Substitutions in a minibinder against ribosomal protein bS16

The target is the small ribosomal subunit protein bS16 from the Terrabacteria group: MTVRIRLKRRGRKKTPYYDLVVADQRCARDGATISILGTYNPLTSPSEFNFDEEEVKAWLEKGAQPSDPVQRLLADRGMVPKQNKVPRQPGVTKKQKKEQENKD

The starting binder is a helical miniprotein of 92 residues: SEEQEIFLKATFIFADKADDMIEEFKKKNKKRTKKKIKKFINELRNYAIKLMEKLRKNEPVSDEKFDKVEKRFNRDVAEVYYEWAFDELLYN

In silico complex, binder last:
């Protein structure tokens, strides 16, 4: 459960272009990349999300965990179950600000 | 197209400033908690909102066309960036 599939910035020269990578989350603060699976390019119309589907499937079957943005992008392609609206996402802190409804 | 040009302009202006903000945050915050990172991500969101407001006033397109650009920008660029940035700041 320590291997993740995530987006990693490519080029880092203020261009929002990403590699789709598999990384060992537990290993290093550097987020060491095990393999590059594809790319995400939001700059085209429509956005391009290109990867080797069989390689991605193989990693998913091994238990690799997609990050939230990767989960959404893969779900749009039918590769994983789509996520319903995330009512418990960090943004629901706005509801916590309203939790003054508790006795205190 | 006009919409694509505005979209690209917004994207590169955002990425340029946001990348600078991340580098500054990293320099000032060598040890980072989820709480501190969430607060910083909110600063990025606020910048994106102000950027969209400024561009809407300056671009000679209808509000309807700009709404399409803003919706695409938020979905395909900003939200992906925030989630990438959170992970990057937490793990690196």
């Amino acid at each position: 459960m320590t291997v993740r599939i995530r987006l990693k910035r490519r080029g880092r020269k203020k261009t929002p272009y990403y590699d789709l990578v598999v990384a060992d989350q537990r290993c290093a603060r550097d987020g060491a990349t095990i393999s590059i699976l594809g790319t995400y390019n939001p700059l085209t119309s429509p956005s391009e999300f290109n990867f080797d589907e069989e390689e991605v499937k193989a990693w998913l079957e091994k238990g690799a965990q997609p990050s939230d943005p990767v989960q959404r992008l893969l779900a749009d392609r039918g590769m994983v179950p789509k996520q319903n609206k995330v009512p418990r996402q960090p943004g629901v802190t706005k509801k916590q600000k309203k939790e003054q409804e508790n006795k205190d | 197209s006009e919409e694509q040009e505005i979209f690209l302009k917004a994207t590169f202006i955002f990425a340029d400033k946001a990348d600078d903000m991340i580098e500054e945050f990293k320099k000032k915050n060598k040890k980072r908690t989820k709480k501190k990172i969430k607060k910083f991500i909110n600063e990025l969101r606020n910048y994106a909102i102000k950027l969209m407001e400024k561009l809407r006033k300056n671009e000679p397109v209808s509000d309807e066309k700009f709404d399409k650009v803003e919706k695409r920008f938020n979905r395909d660029v900003a939200e992906v960036y925030y989630e990438w940035a959170f992970d990057e700041l937490l793990y690196n």

The binder's first helix lies against target loops carrying Lys14, Pro16, Pro42 and Leu43, and reaches Arg9 on a strand. Its third helix crosses target Tyr18 and Tyr40 and extends toward Pro69 and Arg4. Every structure and every effect on binding described here is a computer prediction, not a measurement. Each variant is compared with the template, the best design up to that point.

The first variant changes leucine 8 to methionine and phenylalanine 12 to alanine, and predicted binding is unchanged. Both original residues sit on the first helix against target Leu43. Methionine maintains that contact, while the short alanine loses it, and binder Arg72 drops its hydrogen bond to the target Pro42 backbone. The aromatic ring appears dispensable here. The starting design remains the template.

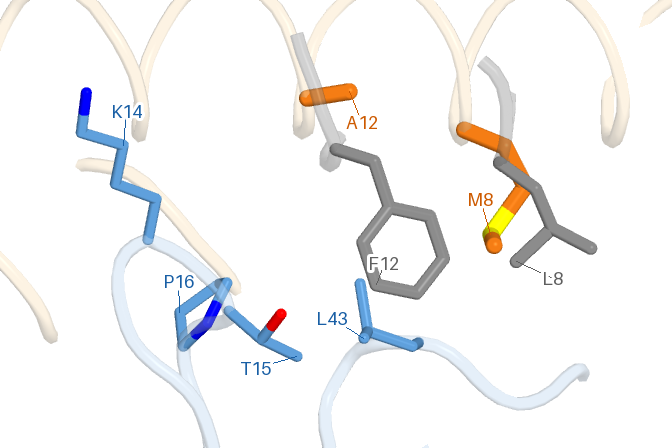
Leucine 8 to methionine and phenylalanine 12 to alanine near target Pro16 and Leu43, with old side chains gray, new ones orange and target residues blue. The close-ups each come from a single predicted structure, whose polar contacts are dashed; the text follows the consensus of the predictions, so the two can differ.

Changing aspartates 16 and 76 to glutamate leaves the prediction about level. Binder residue 16 still touches target Lys14 but loses their salt bridge, and binder residue 76 keeps its hydrogen bonds to target Tyr40 and Ser47. Elsewhere, binder Arg75 pairs with target Asp76, and binder Asp87 switches from target Arg4 to Arg6. Neither substitution is kept.

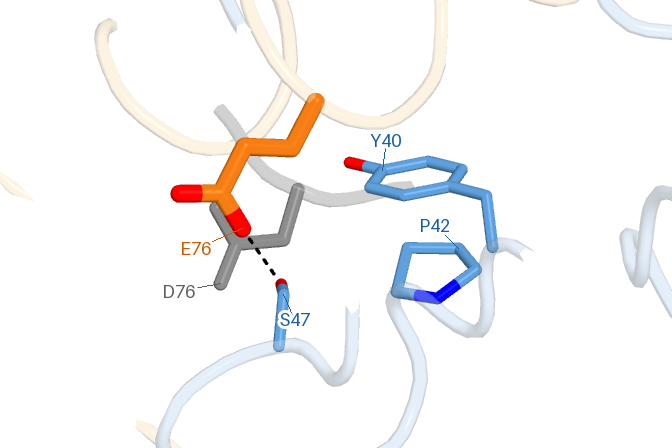
Aspartate 76 to glutamate, with target Tyr40, Pro42 and Ser47.

With lysine 50 to glutamate as its partner, aspartate 76 to glutamate again makes no real difference to predicted affinity. Binder position 50, on the second helix, has no lasting contact either way. Both hydrogen bonds at binder position 76 survive, plausibly because the one to target Tyr40 involves backbone and either acid can accept one from target Ser47. The template stands.

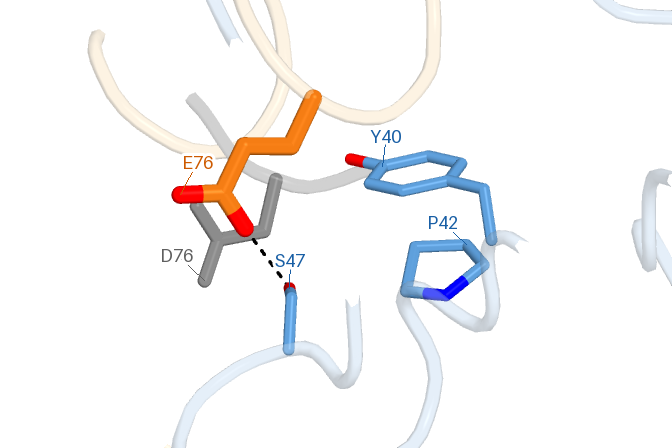
Aspartate 76 to glutamate in this variant, beside target Tyr40 and Ser47.

Tryptophan 84 to glutamine with tyrosine 91 to aspartate comes out even in the calculation. On the third helix, the tryptophan rests against target Arg9 and Tyr18, whereas glutamine reaches only Tyr18. Binder residue 91 trades glancing contacts with target Gln25 and Arg29 for contact with Ala28, and binder Asp20 loses its salt bridge to target Lys14. These losses may be minor or offset, and the pair is set aside.

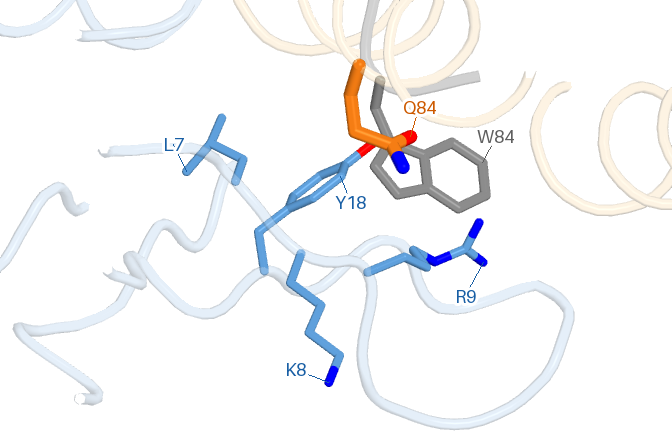
Tryptophan 84 to glutamine, with target Lys8, Arg9 and Tyr18.

Lysine 54 to glutamate with proline 60 to lysine comes out ahead in the prediction. Neither position, one on the second helix and one in the following loop, engages the target before or after. Binder Tyr91 now settles against target Ala28, but the contacts do not really explain the gain. This variant becomes the template.

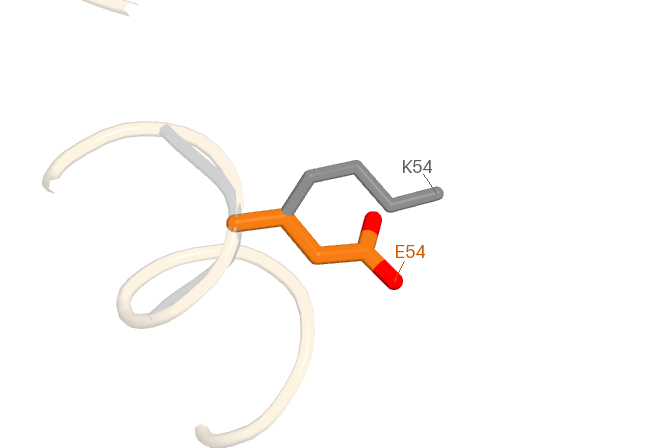
Lysine 54 to glutamate, with the old binder overlaid on the new pose and no target residue near enough to draw.

When aspartate 19 goes to glutamine and arginine 75 to aspartate, predicted affinity falls sharply. Binder Asp19, on the first helix, forms a salt bridge with target Arg9 and a hydrogen bond to the target Lys14 backbone. Neutral glutamine makes neither and leans on target Lys13. On the third helix, binder Asp75 still touches target Arg72 but lacks the earlier backbone hydrogen bond. Losing the acid beside target Arg9 is a likely cause, though either substitution could contribute. Both are dropped.

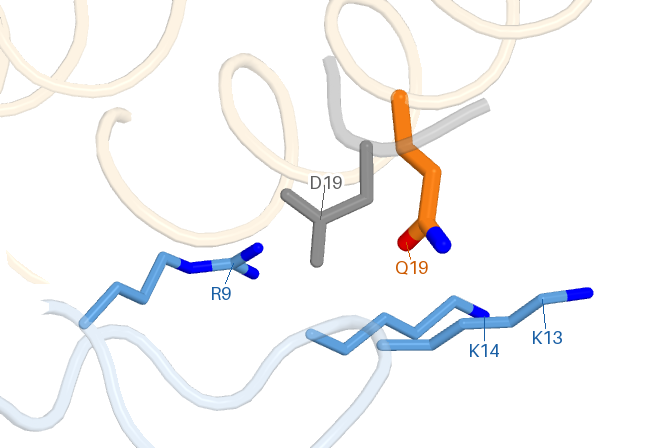
Aspartate 19 to glutamine, with target Arg9, Lys13 and Lys14.

Asparagine 42 to phenylalanine with arginine 45 to tryptophan is neither favored nor disfavored by the calculation. These second-helix positions lie near target Pro90. Tryptophan meets that proline as arginine does, while phenylalanine finds no stable partner where asparagine only grazes the target. The added aromatic surface seems to go unused, and the template stays.

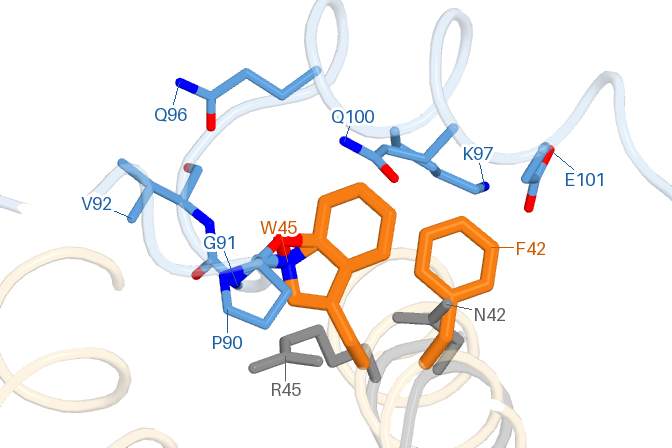
Asparagine 42 to phenylalanine and arginine 45 to tryptophan, near target Pro90, Gly91 and Val92.

Lysine 71 to asparagine with valine 80 to tryptophan comes out far behind in the prediction. Binder position 71 has no lasting contact, so suspicion falls on Val80, which nestles against target Leu7, Tyr18 and Tyr40. Tryptophan gives up Tyr18 and reaches target Leu73, while binder Arg72 and Arg75 each lose a hydrogen bond. The large ring may disturb the seating of the third helix. The variant is discarded.

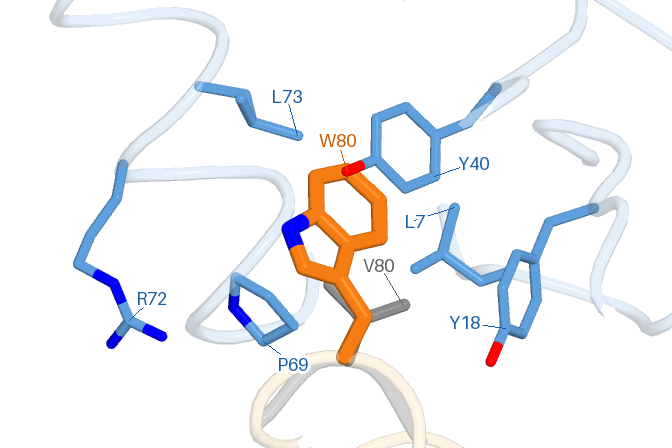
Valine 80 to tryptophan among target Leu7, Tyr18, Tyr40 and Leu73.

Alanine 15 to valine with lysine 38 to glutamate improves predicted binding. On the first helix, alanine touches only target Pro16, while valine also reaches Lys14, perhaps filling a small gap along the loop. Binder residue 38 stays out of contact, although its charge reversal might suit a basic target. Both substitutions enter the template.

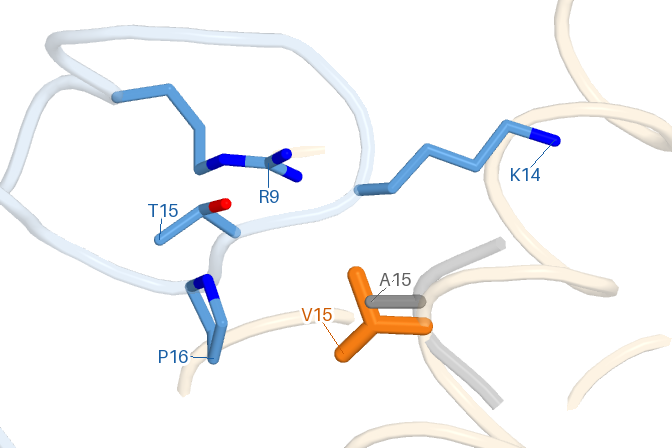
Alanine 15 to valine, with target Lys14, Thr15 and Pro16.

Phenylalanine 7 to valine with aspartate 19 to glutamate is strongly disfavored by the calculation. Valine loses the ring's contact with target Pro42. Glutamate retains the salt bridge to target Arg9 but not the hydrogen bond to the Lys14 backbone, suggesting that length matters as well as charge. The binder shifts, and its Val77 also leaves target Pro42. With both ends of the first helix's contact surface altered, the blame cannot be divided. Neither change is kept.

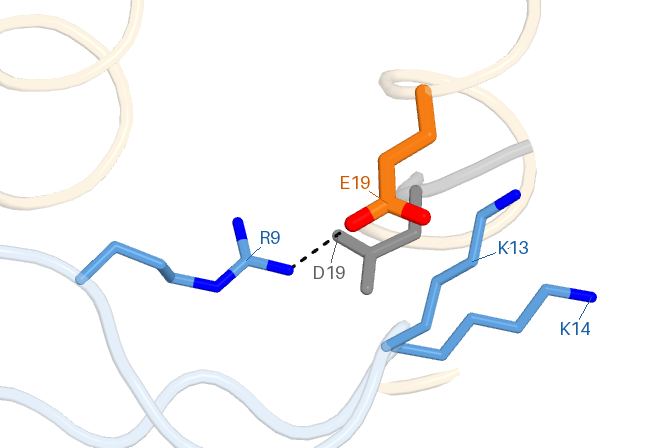
Aspartate 19 to glutamate, with target Arg9, Lys13 and Lys14.

With glutamate 83 to serine and leucine 90 to phenylalanine, predicted affinity rises. Binder Glu83, on the third helix, touches target Pro69 but holds a negative charge near target Asp68. Serine preserves the proline contact without that charge. Binder residue 90 has no regular partner in either form, so relief of repulsion is the likelier explanation, though it is not tested alone. Both are carried into the new template.

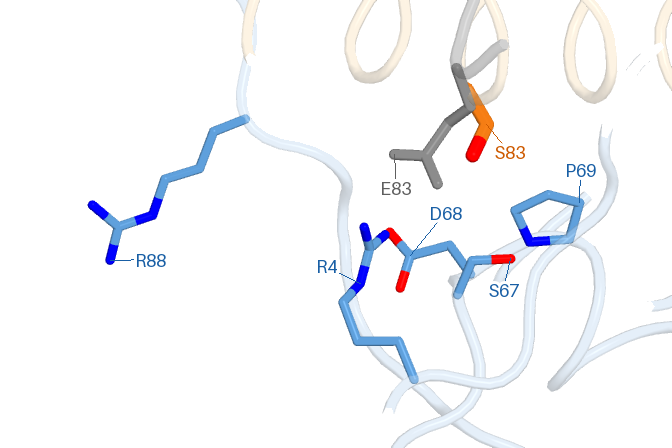
Glutamate 83 to serine, beside target Ser67, Asp68 and Pro69.

Valine 15 to tyrosine with asparagine 42 to serine leaves predicted binding about where it was. Tyrosine keeps the contacts with target Lys14 and Pro16, adds Arg9 and Thr15, and hydrogen bonds to Tyr18. Serine loses the contact that asparagine makes with target Pro90 in this template. A broader set of contacts need not yield a better prediction, and the template keeps its valine and asparagine.

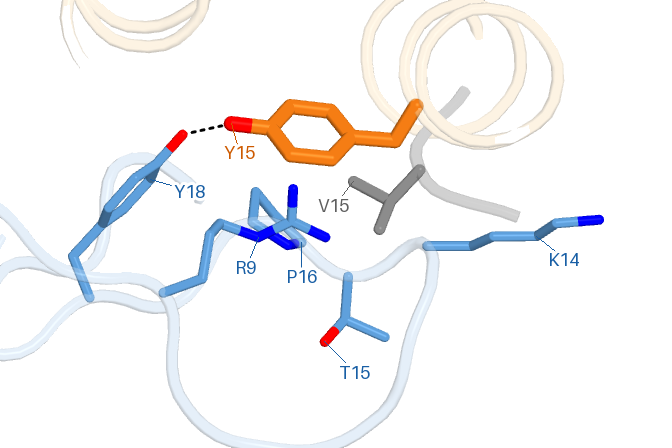
Valine 15 to tyrosine, with target Arg9, Lys14, Pro16 and Tyr18.

Asparagine 42 to serine with arginine 75 to valine also ties with the template in the prediction. The contact with target Pro90 again disappears. Valine retains the packing and backbone hydrogen bond with target Arg72, while shedding both a salt bridge to target Asp76 and a like-charge approach to target Arg72. The lost attraction and lost repulsion may cancel. The pair is not adopted.

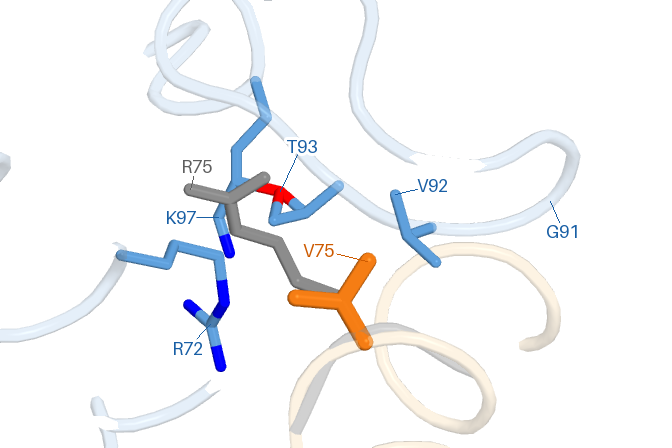
Arginine 75 to valine near target Arg72, with the old binder overlaid on the new pose.

Phenylalanine 12 to glutamate with aspartate 19 to glutamate reduces predicted binding. Binder residue 12 loses target Pro16 and Leu43, nonpolar neighbors ill suited to an acid. Binder Glu19 still pairs with target Arg9 but lets go of Lys14, and binder Asp20 loses its salt bridge to that lysine. Since alanine at position 12 is tolerated in an earlier variant, the cost probably comes from position 19, the new charge at 12, or both. The template is retained.

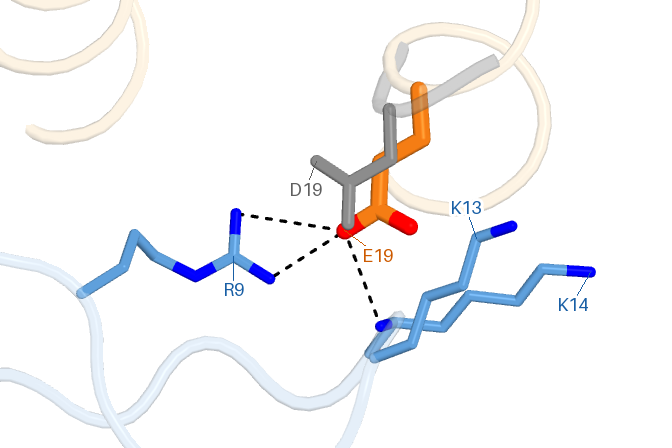
Aspartate 19 to glutamate in this variant, near target Arg9 and Lys14.

Changing aspartates 19 and 87 to tyrosine puts the variant behind in the prediction. Binder Tyr19 lies against target Lys13, abandoning Arg9 and Lys14. Binder Tyr87 merely brushes target Arg6, where the aspartate has a salt bridge to Arg4. Neutral rings cannot replace these charge pairs, and new contacts from binder Phe7 to target Leu43 and binder Tyr81 to target Arg9 apparently fail to compensate. Both aspartates stay.

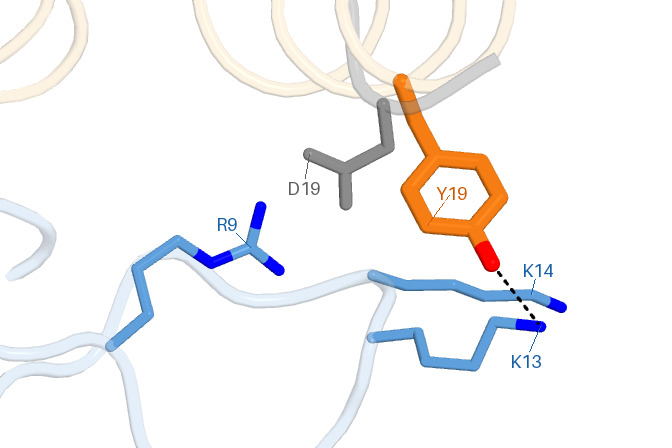
Aspartate 19 to tyrosine, with target Arg9, Lys13 and Lys14.

Aspartate 16 to glutamate, with glutamate 38 back to lysine, leaves predicted affinity steady. This time either acid at binder position 16 forms a salt bridge with target Lys14, and position 38 remains out of contact. The harmless reversal suggests that binder Val15 accounts for the earlier gain, although the accompanying substitution prevents a clean test. The template does not change.

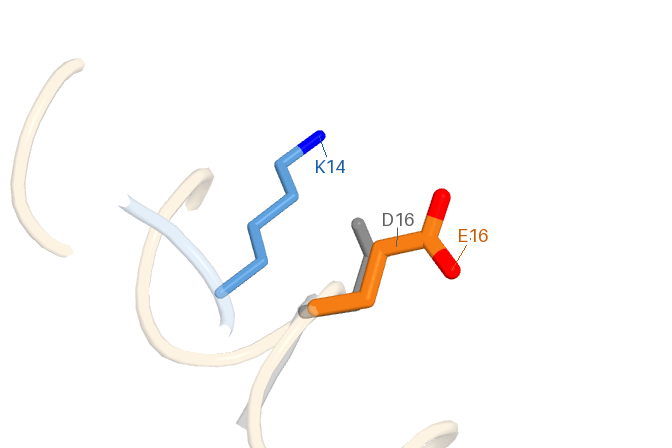
Aspartate 16 to glutamate, beside target Lys14.

Arginine 72 to asparagine with arginine 75 to histidine is disfavored by the calculation. Binder Arg72 reaches from the third helix to hydrogen bond with the backbone of target Pro42 and Thr44 and to touch Ser45. The shorter asparagine does none of this. Histidine keeps only the backbone hydrogen bond to target Arg72, and binder Asp76 loses its links to target Ser47 and Arg72. Because position 75 tolerates valine, binder position 72 is the likelier source of the loss. Both arginines stay.

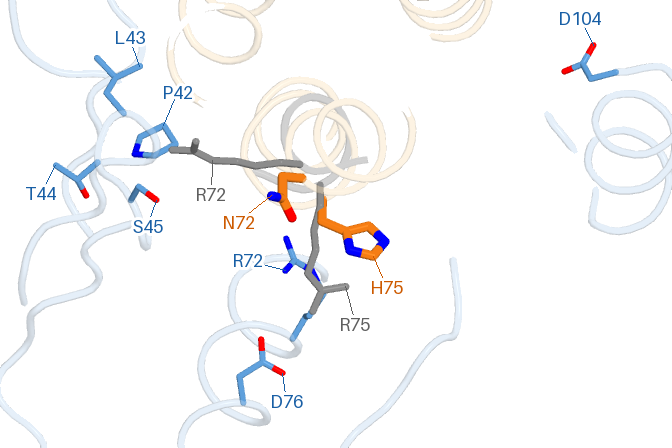
Arginine 72 to asparagine and arginine 75 to histidine, with target Pro42, Thr44, Ser45, Arg72 and Asp76.

Phenylalanine 7 to tryptophan with asparagine 92 to methionine greatly reduces predicted binding. Tryptophan keeps the contact with target Pro42 and adds Leu43, and methionine, at the binder's C terminus, rests on target Arg29, which asparagine only skims. However, binder Gln4 and Arg72 lose their hydrogen bonds to the backbone of target Leu43 and Pro42, respectively. The larger ring may crowd that loop, although an effect of the methionine cannot be excluded. Neither substitution is carried forward.

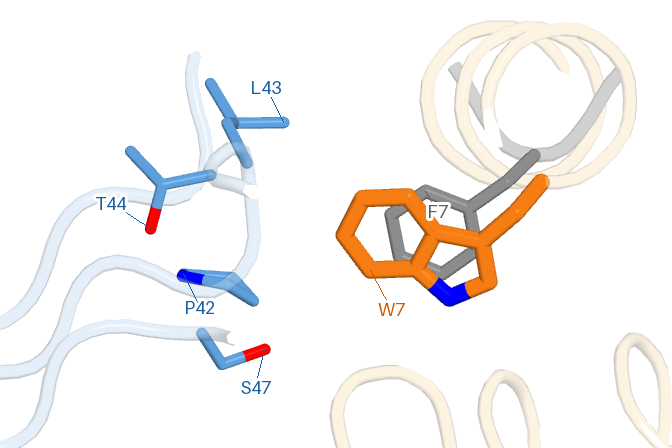
Phenylalanine 7 to tryptophan, with target Pro42, Leu43, Thr44 and Ser47.

With asparagine 42 to glutamine and arginine 72 to tyrosine, predicted affinity falls. Neither new side chain holds on to the target. Binder Phe7 also leaves target Pro42, and binder Asp76 loses its hydrogen bond to target Ser47. Other variants give up the contact at binder position 42 without evident cost, which again points to the arginine, whose flexible, donor-rich side chain suits backbone carbonyls. This variant is set aside.

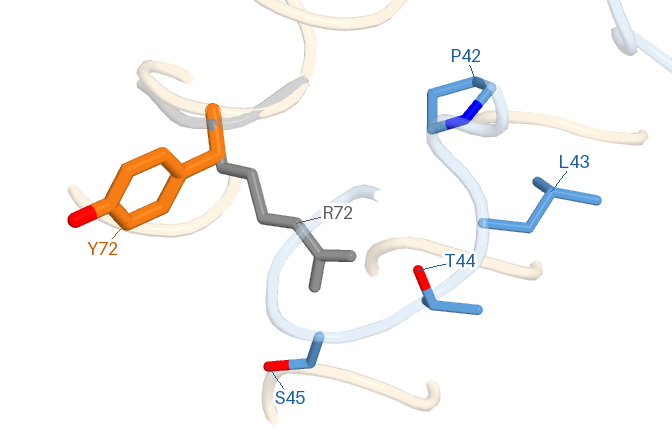
Arginine 72 to tyrosine, with target Pro42, Leu43, Thr44 and Ser45.

The best design carries alanine 15 to valine, lysines 38 and 54 to glutamate, proline 60 to lysine, glutamate 83 to serine and leucine 90 to phenylalanine. It comes out far ahead of the starting binder in the prediction, and its interface is modelled with confidence. Its sequence is: SEEQEIFLKATFIFVDKADDMIEEFKKKNKKRTKKKIEKFINELRNYAIKLMEELRKNEKVSDEKFDKVEKRFNRDVAEVYYSWAFDELFYN

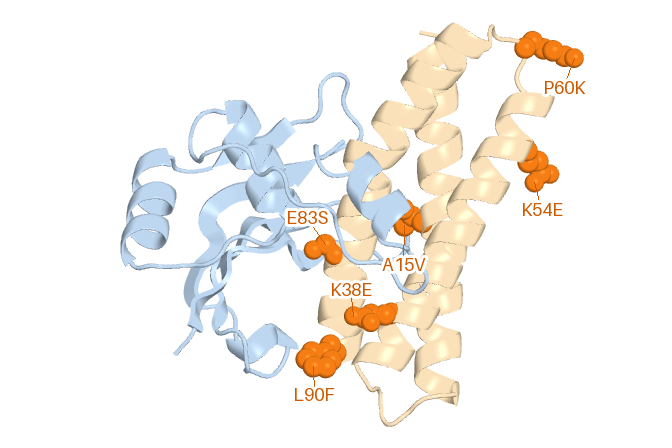
The whole final complex, with the target pale blue, the binder pale orange and the side chains that differ from the start as orange spheres.

Against this target, the predictions favor a first helix that presents acids to the basic patch around target Arg9 and Lys14. Aspartate at binder position 19 is the clearest preference, since every variant replacing it comes out behind, even with glutamate, though always alongside a second substitution. Position 16 accepts either acid, and valine or tyrosine at 15 covers target Lys14 and Pro16. At the target loop from Pro42 to Ser45, the calculation favors phenylalanine at binder position 7, with Gln4 and Arg72 of the binder supplying hydrogen bonds to the loop's backbone.

Along the binder's third helix, the predictions favor a compact nonpolar residue at 80, as with valine among target Leu7, Tyr18 and Tyr40, and a small neutral one at 83. Either acid serves at binder position 76, and binder Asp87 pairs with target Arg4. The changes to avoid, as far as paired substitutions can show, are replacing binder Asp19 or Arg72, shrinking or enlarging Phe7, putting a bulky ring at 80, and holding an acid at 83 beside target Asp68.